Scientist: The target is a bacterial GDP-mannose pyrophosphatase: MLEPWPRLDSKVRASYEVFRVREDRCRSPRTGQVHSFYVIESNPWVNVIPLTPEGRIVCVEQYRHGIEAVTLEIPGGVVDEADETPRQAARREMQEETGYDSAGLVDLGVVAPNPAILNNRCYTFLAPDARPVGGQHLDGTEEIAVTLVDPAEVPALIRSGRISHALVVAAFYLFDLWQRAR

The starting nanobody is: QVQLVESGGGLVQAGGSLRLSCAASGFTSGIVKYAWFRRAPGKEREFVAAIIVRGGATFYTDSVKGRFTISRDHAKNTVSLQMNSLRPEDTAVYYCAARARLPGGGKPGSKTYWGQGTRVTVSA

Structure prediction before any mutation:
């Protein structure tokens, strides 16, 4: 059985508005030598699959600065732990990004986005019977586009790379597992 | 510099109306939600109304439903609270709040910004 590495020391190296970088000094259980590891500390993340009564998935497209590309995704964002639970954050992000709402979010599971360097978790939800709310047309949210997707097309979209965000792929797998266990 | 500036407060008789306005300036990232909160003397700050920018959905605390209307003027980047049929219990300092996305990070975060407040006094 692999042994955990003792963390001897930890220091914040940089702090930004949405995450911090932590340097940990850890001892190898195999060699006894001390090495530095860098960890990005971030709040929990959420994503949510909004499923309309007609059986379509409410997806979003947005520009992602990290890969400098527009990606097809599901709604999601960062949990403000002081003010909300992951479930509340998922509903809020769905409303804010798509204008859809659902009363009964279903917990689909939790994943580690990148356990090599990130210390957070991503909580995934299903939002059944998602419907548009509000009566006014949006006038200035060109940064996020809403697209309805047939669930039957999702495997092909993943296979082709049209859906390439790892947490979105994981969310759809958790959704499939949930459906099979019903 | 991010600012939220409220206006329109004052003294009004019970049964009267006031329109509060909040001008948002200095936001480099998109605002996703506006809200009004209020703090009556000796009480905690409480939610009054909110409007979500995408789709325009509105929410109200029960005590103001049917009397207060939140609206947004997208051209002027302002949010308003029309307060009708005012009651003495509506006396409070009213605060404008805006939730806006933060730049950077793997998933964008958001932050709530607050105005300084405008006083509303409803006399019997």
């Amino acid at each position: 059985m692999l042994e955990p590495w003792p963390r001897l020391d930890s220091k914040v190296r940089a702090s930004y508005e949405v995450f911090r970088v932590r340097e940990d000094r850890c001892r190898s259980p195999r060699t006894g030598q001390v090495h530095s590891f860098y960890v990005i500390e971030s709040n929990p993340w959420v994503n949510v699959i909004p499923l309309t009564p007609e059986g379509r998935i409410v997806c979003v497209e947005q520009y992602r600065h990290g890969i400098e590309a527009v990606t097809l995704e599901i709604p999601g964002g960062v949990v403000d732990e002081a003010d909300e639970t992951p479930r509340q954050a998922a509903r809020r992000e769905m409303q804010e990004e798509t204008g859809y709402d659902s009363a009964g979010l279903v917990d689909l599971g939790v994943v580690a986005p990148n356990p090599a360097i990130l210390n957070n978790r991503c909580y995934t939800f299903l939002a059944p019977d998602a419907r548009p709310v509000g009566g006014q047309h949006l006038d200035g949210t060109e940064e996020i586009a809403v697209t309805l997707v047939d669930p039957a097309e999702v495997p092909a979209l993943i296979r082709s790379g049209r859906i390439s965000h790892a947490l979105v792929v994981a969310a759809f797998y958790l959704f499939d597992l949930w459906q099979r266990a019903r | 510099q991010v600012q939220l500036v409220e206006s329109g407060g004052g003294l009004v008789q019970a049964g009267g109306s006031l329109r509060l306005s909040c001008a948002a300036s200095g936001f480099t990232s998109g605002i996703v939600k506006y809200a009004w909160f209020r703090r009556a003397p000796g009480k905690e700050r409480e939610f009054v109304a909110a409007i979500i920018v995408r789709g325009g959905a509105t929410f109200y605390t029960d005590s103001v439903k049917g009397r207060f209307t939140i609206s947004r003027d997208h051209a002027k980047n302002t949010v308003s609270l029309q307060m009708n049929s005012l009651r003495p219990e509506d006396t409070a300092v009213y605060y404008c709040a805006a939730r806006a996305r933060l730049p950077g990070g793997g998933k964008p975060g958001s932050k709530t910004y607050w105005g300084q407040g405008t006083r509303v006094t409803v006399s019997a």

Colleague: All the structures and effects we discuss are model predictions, untested by experiment.

Scientist: Numbering sequentially along each chain, the first step is p.Gly55Ser in the binder's CDR2. What happens?

Colleague: Predicted affinity is lower, so the starting design stays. Gly55 makes backbone hydrogen bonds with target Gly135 and Gln136, whereas the serine variant cannot be placed reliably. A side chain may disturb that close approach in this design.

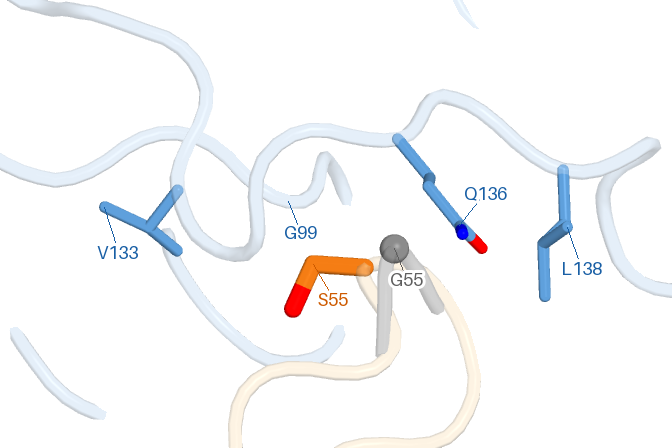
The p.Gly55Ser site, with the old residue gray, the new one orange, and target Gly99, Val133, Gln136 and Leu138 blue. Dashes in these pictures mark polar contacts in a single prediction; the text counts only contacts that most of the models share.

Scientist: What about p.Lys107Tyr in CDR3?

Colleague: It is predicted to be tolerated, with no real change, and is not kept. Both side chains rest against target Trp45 and Gly77. Tyrosine removes a positive charge near target Arg64 and reaches Leu167, while binder Arg101 gains a hydrogen bond to target Gln62. These apparent gains bring no net benefit.

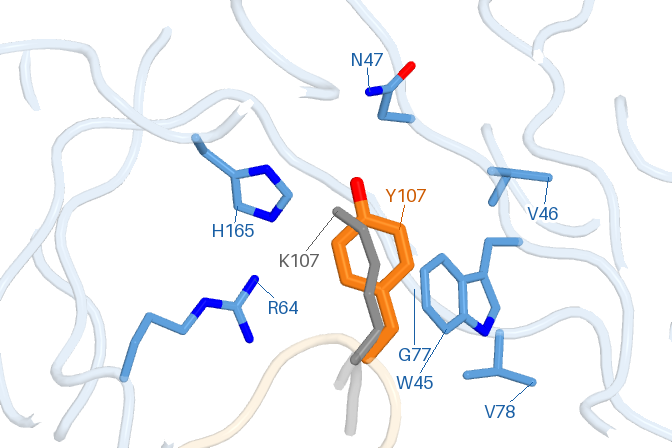
The p.Lys107Tyr mutation beside target Trp45, Arg64 and Gly77.

Scientist: And p.Arg54Tyr in CDR2?

Colleague: That is inferior by the score. Arg54 hydrogen-bonds to the backbone of target Glu97, Thr141 and Ile144, and lies against Thr98, Gly99, Leu138 and Val146. The variant has no dependable pose, perhaps because a tyrosine hydroxyl cannot replace arginine's spread of hydrogen-bond donors.

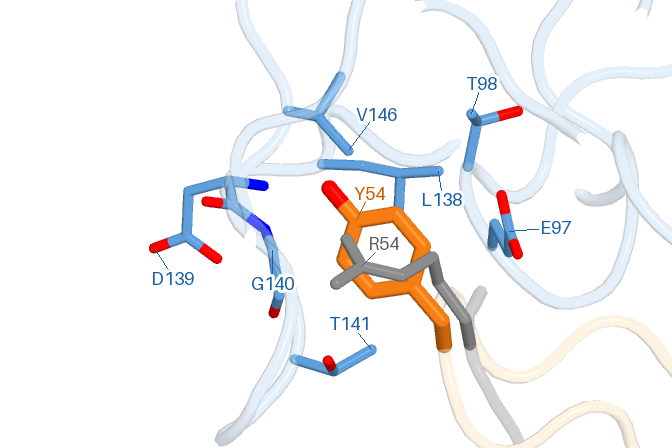
The p.Arg54Tyr mutation with target Glu97, Thr98, Leu138 and Thr141.

Scientist: How does p.Ile52Thr, in the same loop, fare?

Colleague: It is predicted to be damaging. Ile52 sits against target Gln95, and a smaller, more polar threonine probably covers that surface less well. This is an inference, since the variant's placement is uncertain.

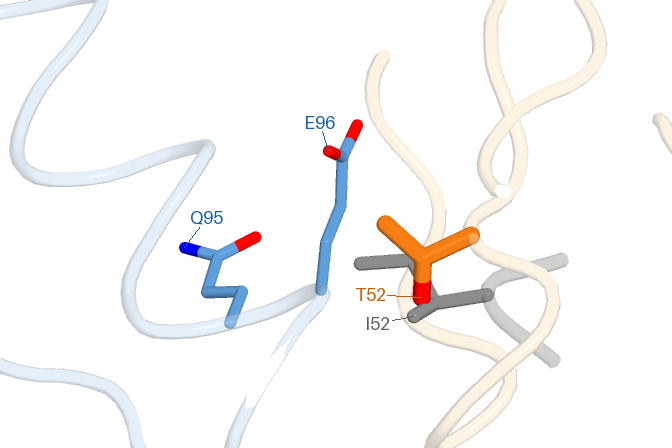
The p.Ile52Thr mutation near target Gln95 and Glu96.

Scientist: What does p.Phe59Tyr do in CDR2?

Colleague: Predicted affinity is higher, and this becomes the running best. Phenylalanine only grazes target Gln95, but tyrosine hydrogen-bonds to it. The added hydroxyl plausibly suits this polar patch while preserving the ring. The gain comes despite binder His74 losing its hydrogen bond to target Asp139.

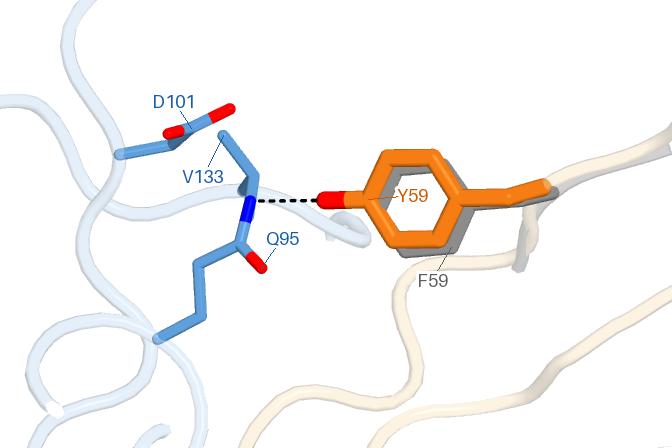
The p.Phe59Tyr mutation with target Gln95, Asp101 and Val133.

Scientist: With Tyr59 in place, what comes of p.Gly55Leu in CDR2?

Colleague: It is far inferior by the score and is dropped. In the running best, Gly55 makes a backbone hydrogen bond with target Gln136. No trustworthy arrangement emerges with leucine, which suggests that this version of the binder struggles to accommodate the bulk.

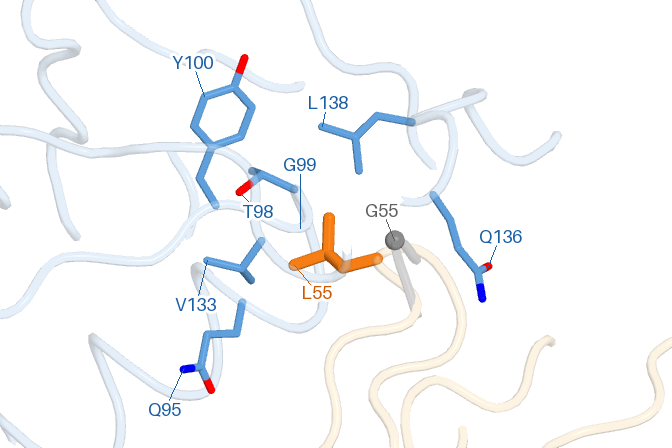
The p.Gly55Leu variant laid onto the earlier design's pose, with target Gly99, Val133, Gln136 and Leu138.

Scientist: What about p.Ser110Asn in CDR3?

Colleague: Predicted affinity is lower, so serine stays. Ser110 only brushes target Asp80, Arg92, Glu93 and Glu96, while asparagine hydrogen-bonds to Glu93. Binder Arg99 gains a salt bridge to that same glutamate, and binder Lys33 and Arg99 settle against target Glu96. However, binder Tyr59 loses its hydrogen bond to target Gln95, which may outweigh the additions.

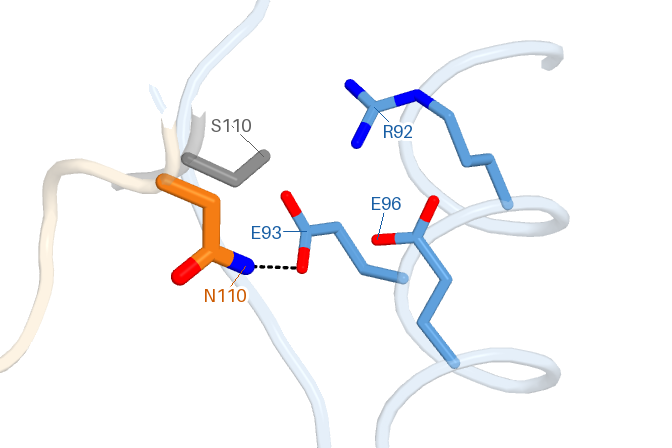
The p.Ser110Asn mutation beside target Arg92, Glu93 and Glu96.

Scientist: How does p.Lys33Ser in CDR1 turn out?

Colleague: It is predicted to be advantageous and joins Tyr59 in the running best. Lysine's salt bridge with target Glu96 gives way to a hydrogen bond and close packing. Binder Ile52 and Tyr59 gain packing against target Gln95, and Tyr59 hydrogen-bonds to target Asp101, though binder Arg101 loses contact with target Ile144. The short serine may let the binder sit more snugly on the helix carrying Gln95 and Glu96.

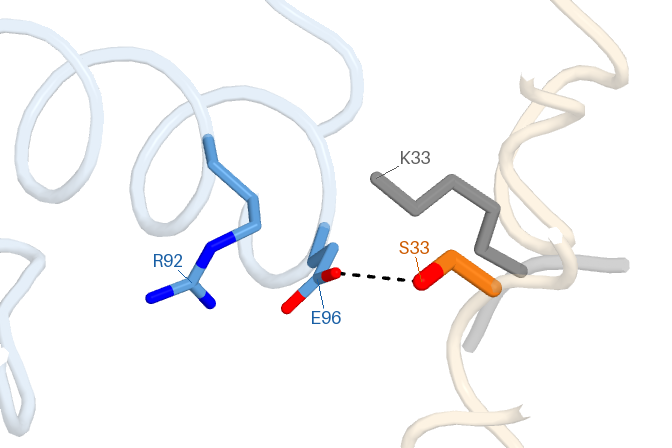
The p.Lys33Ser mutation with target Arg92 and Glu96.

Scientist: And p.Gly106Ala in CDR3?

Colleague: Predicted affinity is about the same, and glycine stays. Neither residue holds a steady contact with the target, so the methyl group seems to have little to offer. Binder Lys111 gains packing against target Glu17 without evident benefit.

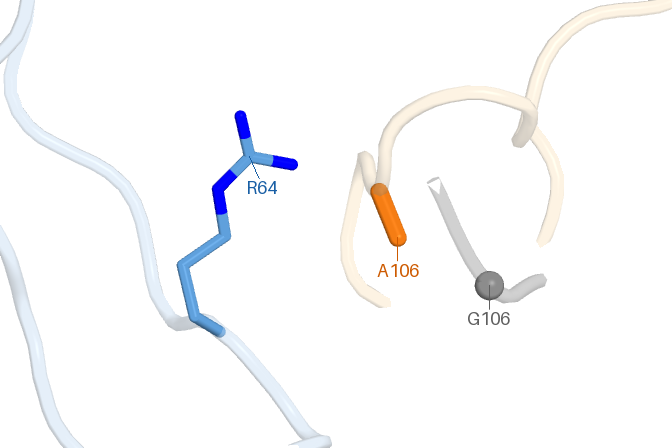
The p.Gly106Ala site near target Arg64, with the old binder laid onto the new pose.

Scientist: What does p.Gly55Leu do now that the binder carries Ser33?

Colleague: This time it is level with the running best by the score, and is not adopted. Leucine retains glycine's backbone hydrogen bond to target Gly135 and lies along Gly99 and the loop from Pro132 to His137. The backbone of binder Gly104 also bonds to target His65. Only p.Lys33Ser separates this from the earlier leucine variant, so it may alter the binder's seating enough to make room.

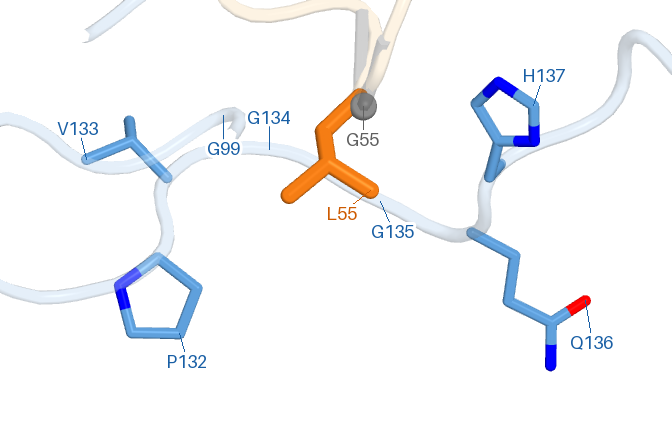
The p.Gly55Leu mutation with target Gly99 and Pro132 through His137.

Scientist: What follows from p.Arg54Thr in CDR2?

Colleague: The mutation is predicted to be damaging. Here Arg54 bonds to the backbone of target Glu97 and Ile144, contacts Thr98 and Leu138, and forms a salt bridge with Glu142. Threonine seems too short for that job, only skimming target Gly140 and Thr141. Binder Lys107 gains contact with target Gly76, but binder Tyr59 loses its hydrogen bond to target Asp101.

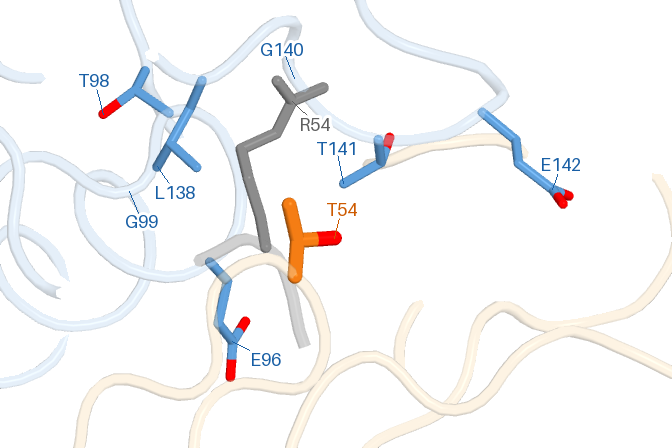
The p.Arg54Thr mutation with target Thr98, Leu138, Gly140, Thr141 and Glu142.

Scientist: How about p.Tyr59Leu, also in CDR2?

Colleague: By the score it is inferior, so tyrosine stays. Leucine still touches target Gln95 but gives up both the packing and the hydrogen bond with Asp101, presumably because it lacks tyrosine's reach and hydroxyl. A new bond from the backbone of binder Gly104 to target His65 does not compensate.

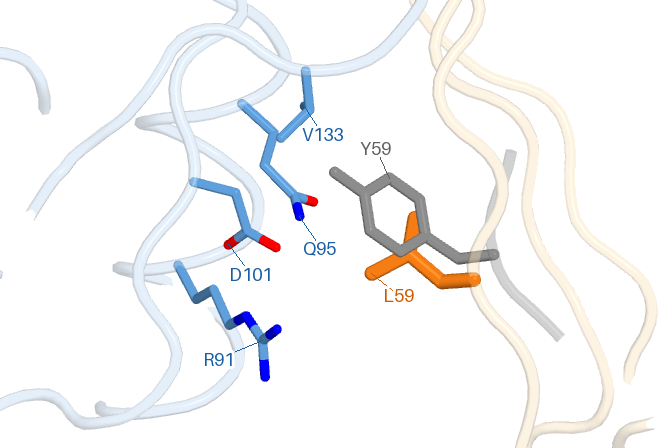
The p.Tyr59Leu mutation near target Arg91, Gln95, Asp101 and Val133.

Scientist: What is the effect of p.Ser33Asn in CDR1?

Colleague: Predicted affinity is much lower. Asparagine still hydrogen-bonds to target Glu96 but loses serine's packing there, and the backbone of binder Thr112 loses its bond to target Asp80. Since lysine also trails serine, small size probably matters beyond simply offering the glutamate a polar partner.

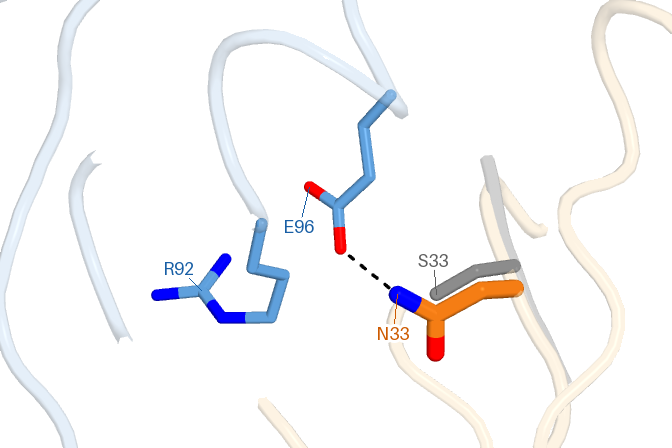
The p.Ser33Asn mutation beside target Arg92 and Glu96.

Scientist: And p.Arg54Trp in CDR2?

Colleague: It is predicted to be severely damaging, and no reliable binding geometry emerges. A rigid, neutral indole is unlikely to reproduce arginine's bonds to the backbone of target Glu97 and Ile144, and cannot form its salt bridge with Glu142. Together with tyrosine and threonine, this points to a need for reach, flexibility and charged donors.

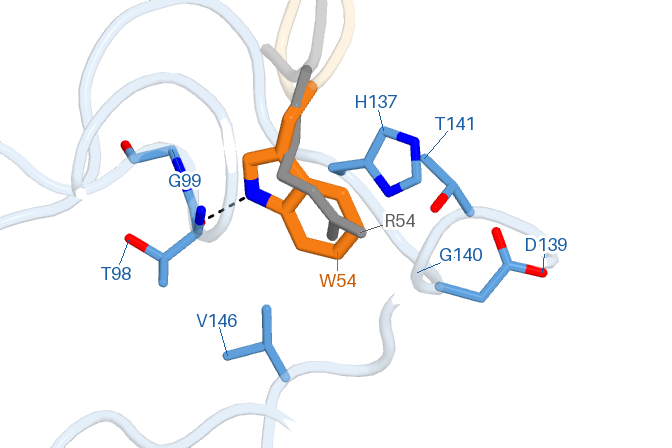
The p.Arg54Trp mutation with target Thr98, His137, Asp139 and Val146.

Scientist: What happens with p.Gly56Gln, further along that loop?

Colleague: Predicted affinity is essentially unchanged, and the running best stands. Neither glycine nor glutamine engages the target consistently, so the added amide apparently finds no useful partner.

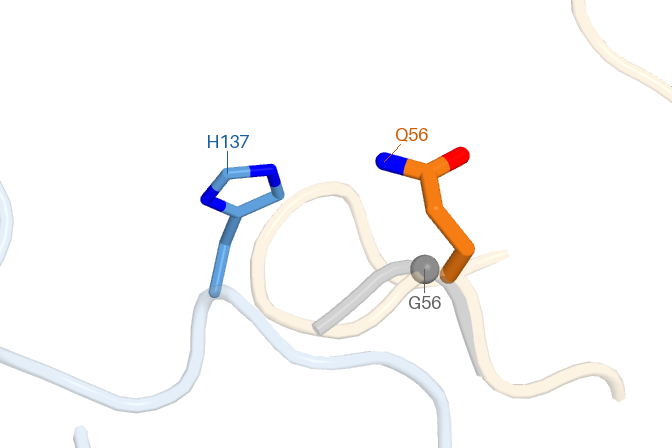
The p.Gly56Gln mutation with target His137.

Scientist: How does p.Lys111Asn in CDR3 compare?

Colleague: It is predicted to be tolerated, with no gain, and is not carried forward. A salt bridge to target Glu17 is exchanged for a backbone hydrogen bond to target Asp80. Binder Arg99, Arg101 and Pro103 also gain packing against target Glu96, Ile144 and Val18, respectively. These changes may roughly cancel.

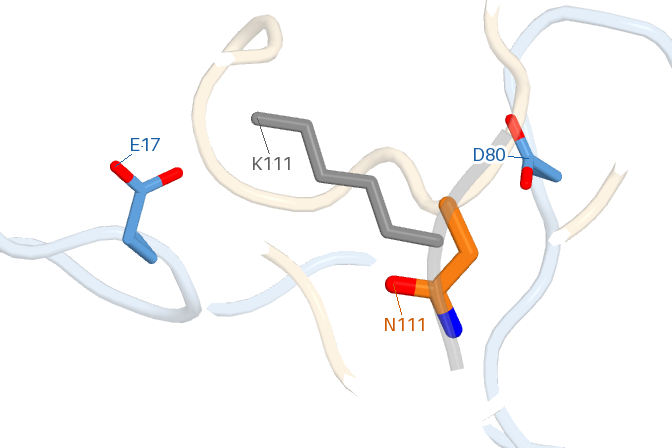
The p.Lys111Asn mutation with target Glu17 and Asp80.

Scientist: What about p.Arg99Gln in CDR3?

Colleague: That step is far inferior by the score. Arg99 forms salt bridges with target Asp80, Glu93 and Glu96, while lying against the similarly charged target Arg92. The glutamine variant cannot be positioned with confidence. Pairing with the acidic cluster probably matters much more than relieving the repulsion between arginines.

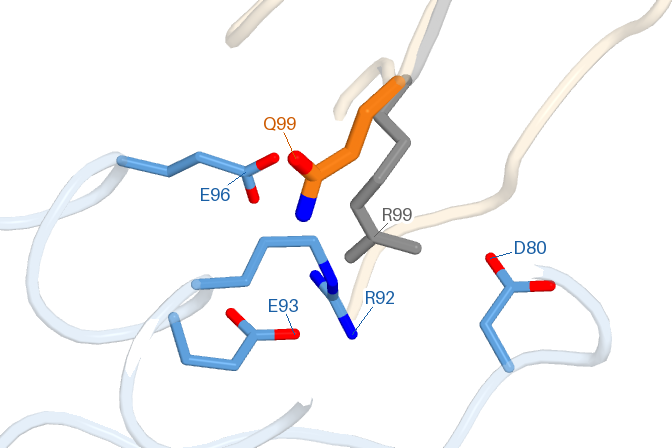
The p.Arg99Gln variant laid onto the earlier design's pose, with target Asp80, Arg92, Glu93 and Glu96.

Scientist: What does p.Gly55Ser do in CDR2 with Ser33 and Tyr59 present?

Colleague: Here it is superior by the score and becomes the running best. Serine keeps the backbone hydrogen bond to target Gly135. Binder Arg54 gains a backbone bond with target His137, and binder Lys107 gains a salt bridge to target Glu73 and contact with Gly76, although binder Tyr59 loses its hydrogen bond to target Asp101. Serine is less flexible than glycine and may favor a loop shape that fits once the other mutations are present. The same mutation lowers predicted affinity in the starting design, so its value depends on context.

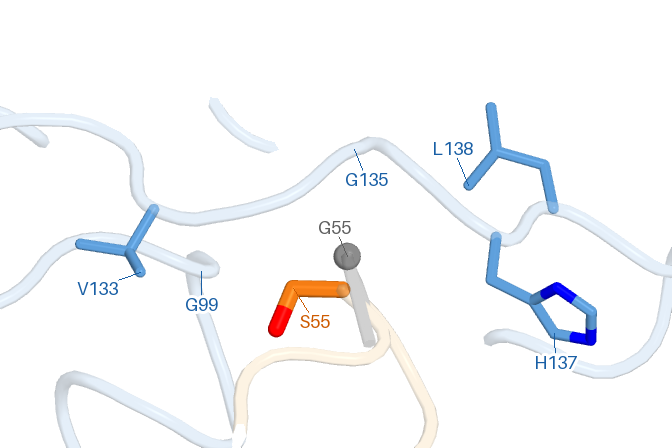
The p.Gly55Ser mutation with target Gly99, Val133, Gly135, His137 and Leu138.

Scientist: Which design is best overall?

Colleague: The one combining p.Lys33Ser, p.Gly55Ser and p.Phe59Tyr. It has a confidently modelled interface and much higher predicted affinity than the start: QVQLVESGGGLVQAGGSLRLSCAASGFTSGIVSYAWFRRAPGKEREFVAAIIVRSGATYYTDSVKGRFTISRDHAKNTVSLQMNSLRPEDTAVYYCAARARLPGGGKPGSKTYWGQGTRVTVSA

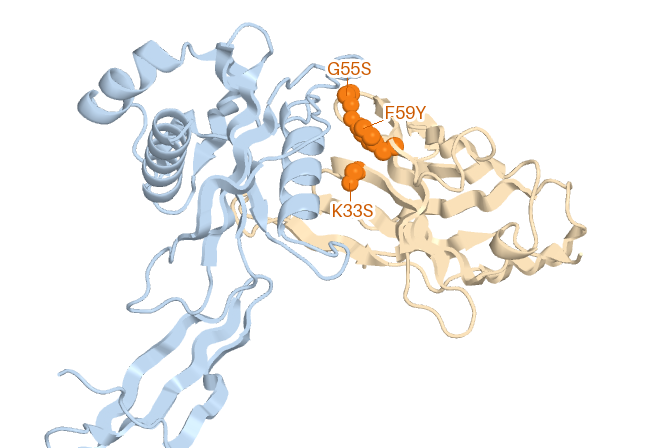
The whole final complex, with the target pale blue, the binder pale orange, and side chains that differ from the start as orange spheres.

Scientist: So what does this target want from a binder?

Colleague: The predictions favor arginine at binder position 54, donating hydrogen bonds to the target backbone, and at 99, facing target Asp80, Glu93 and Glu96. Around target Gln95 and Glu96, they favor a small serine at binder position 33, a hydrophobic isoleucine at 52 and tyrosine's ring and hydroxyl at 59. With those present, serine is preferred at 55, beside target Gly135.

Binder Leu102 and Pro108 add packing around target Val18, and binder Thr112 and Trp114 meet target Asp80 through Ala82, though no step probes them. The mutations tried at binder positions 56, 106, 107 and 111 make little difference.

The predictions argue against the neutral replacements tried for either arginine, larger residues at 33, threonine at 52, leucine at 59 and asparagine at 110. Leucine at 55 is at best neutral, so extra contacts alone are no reason to favor a mutation.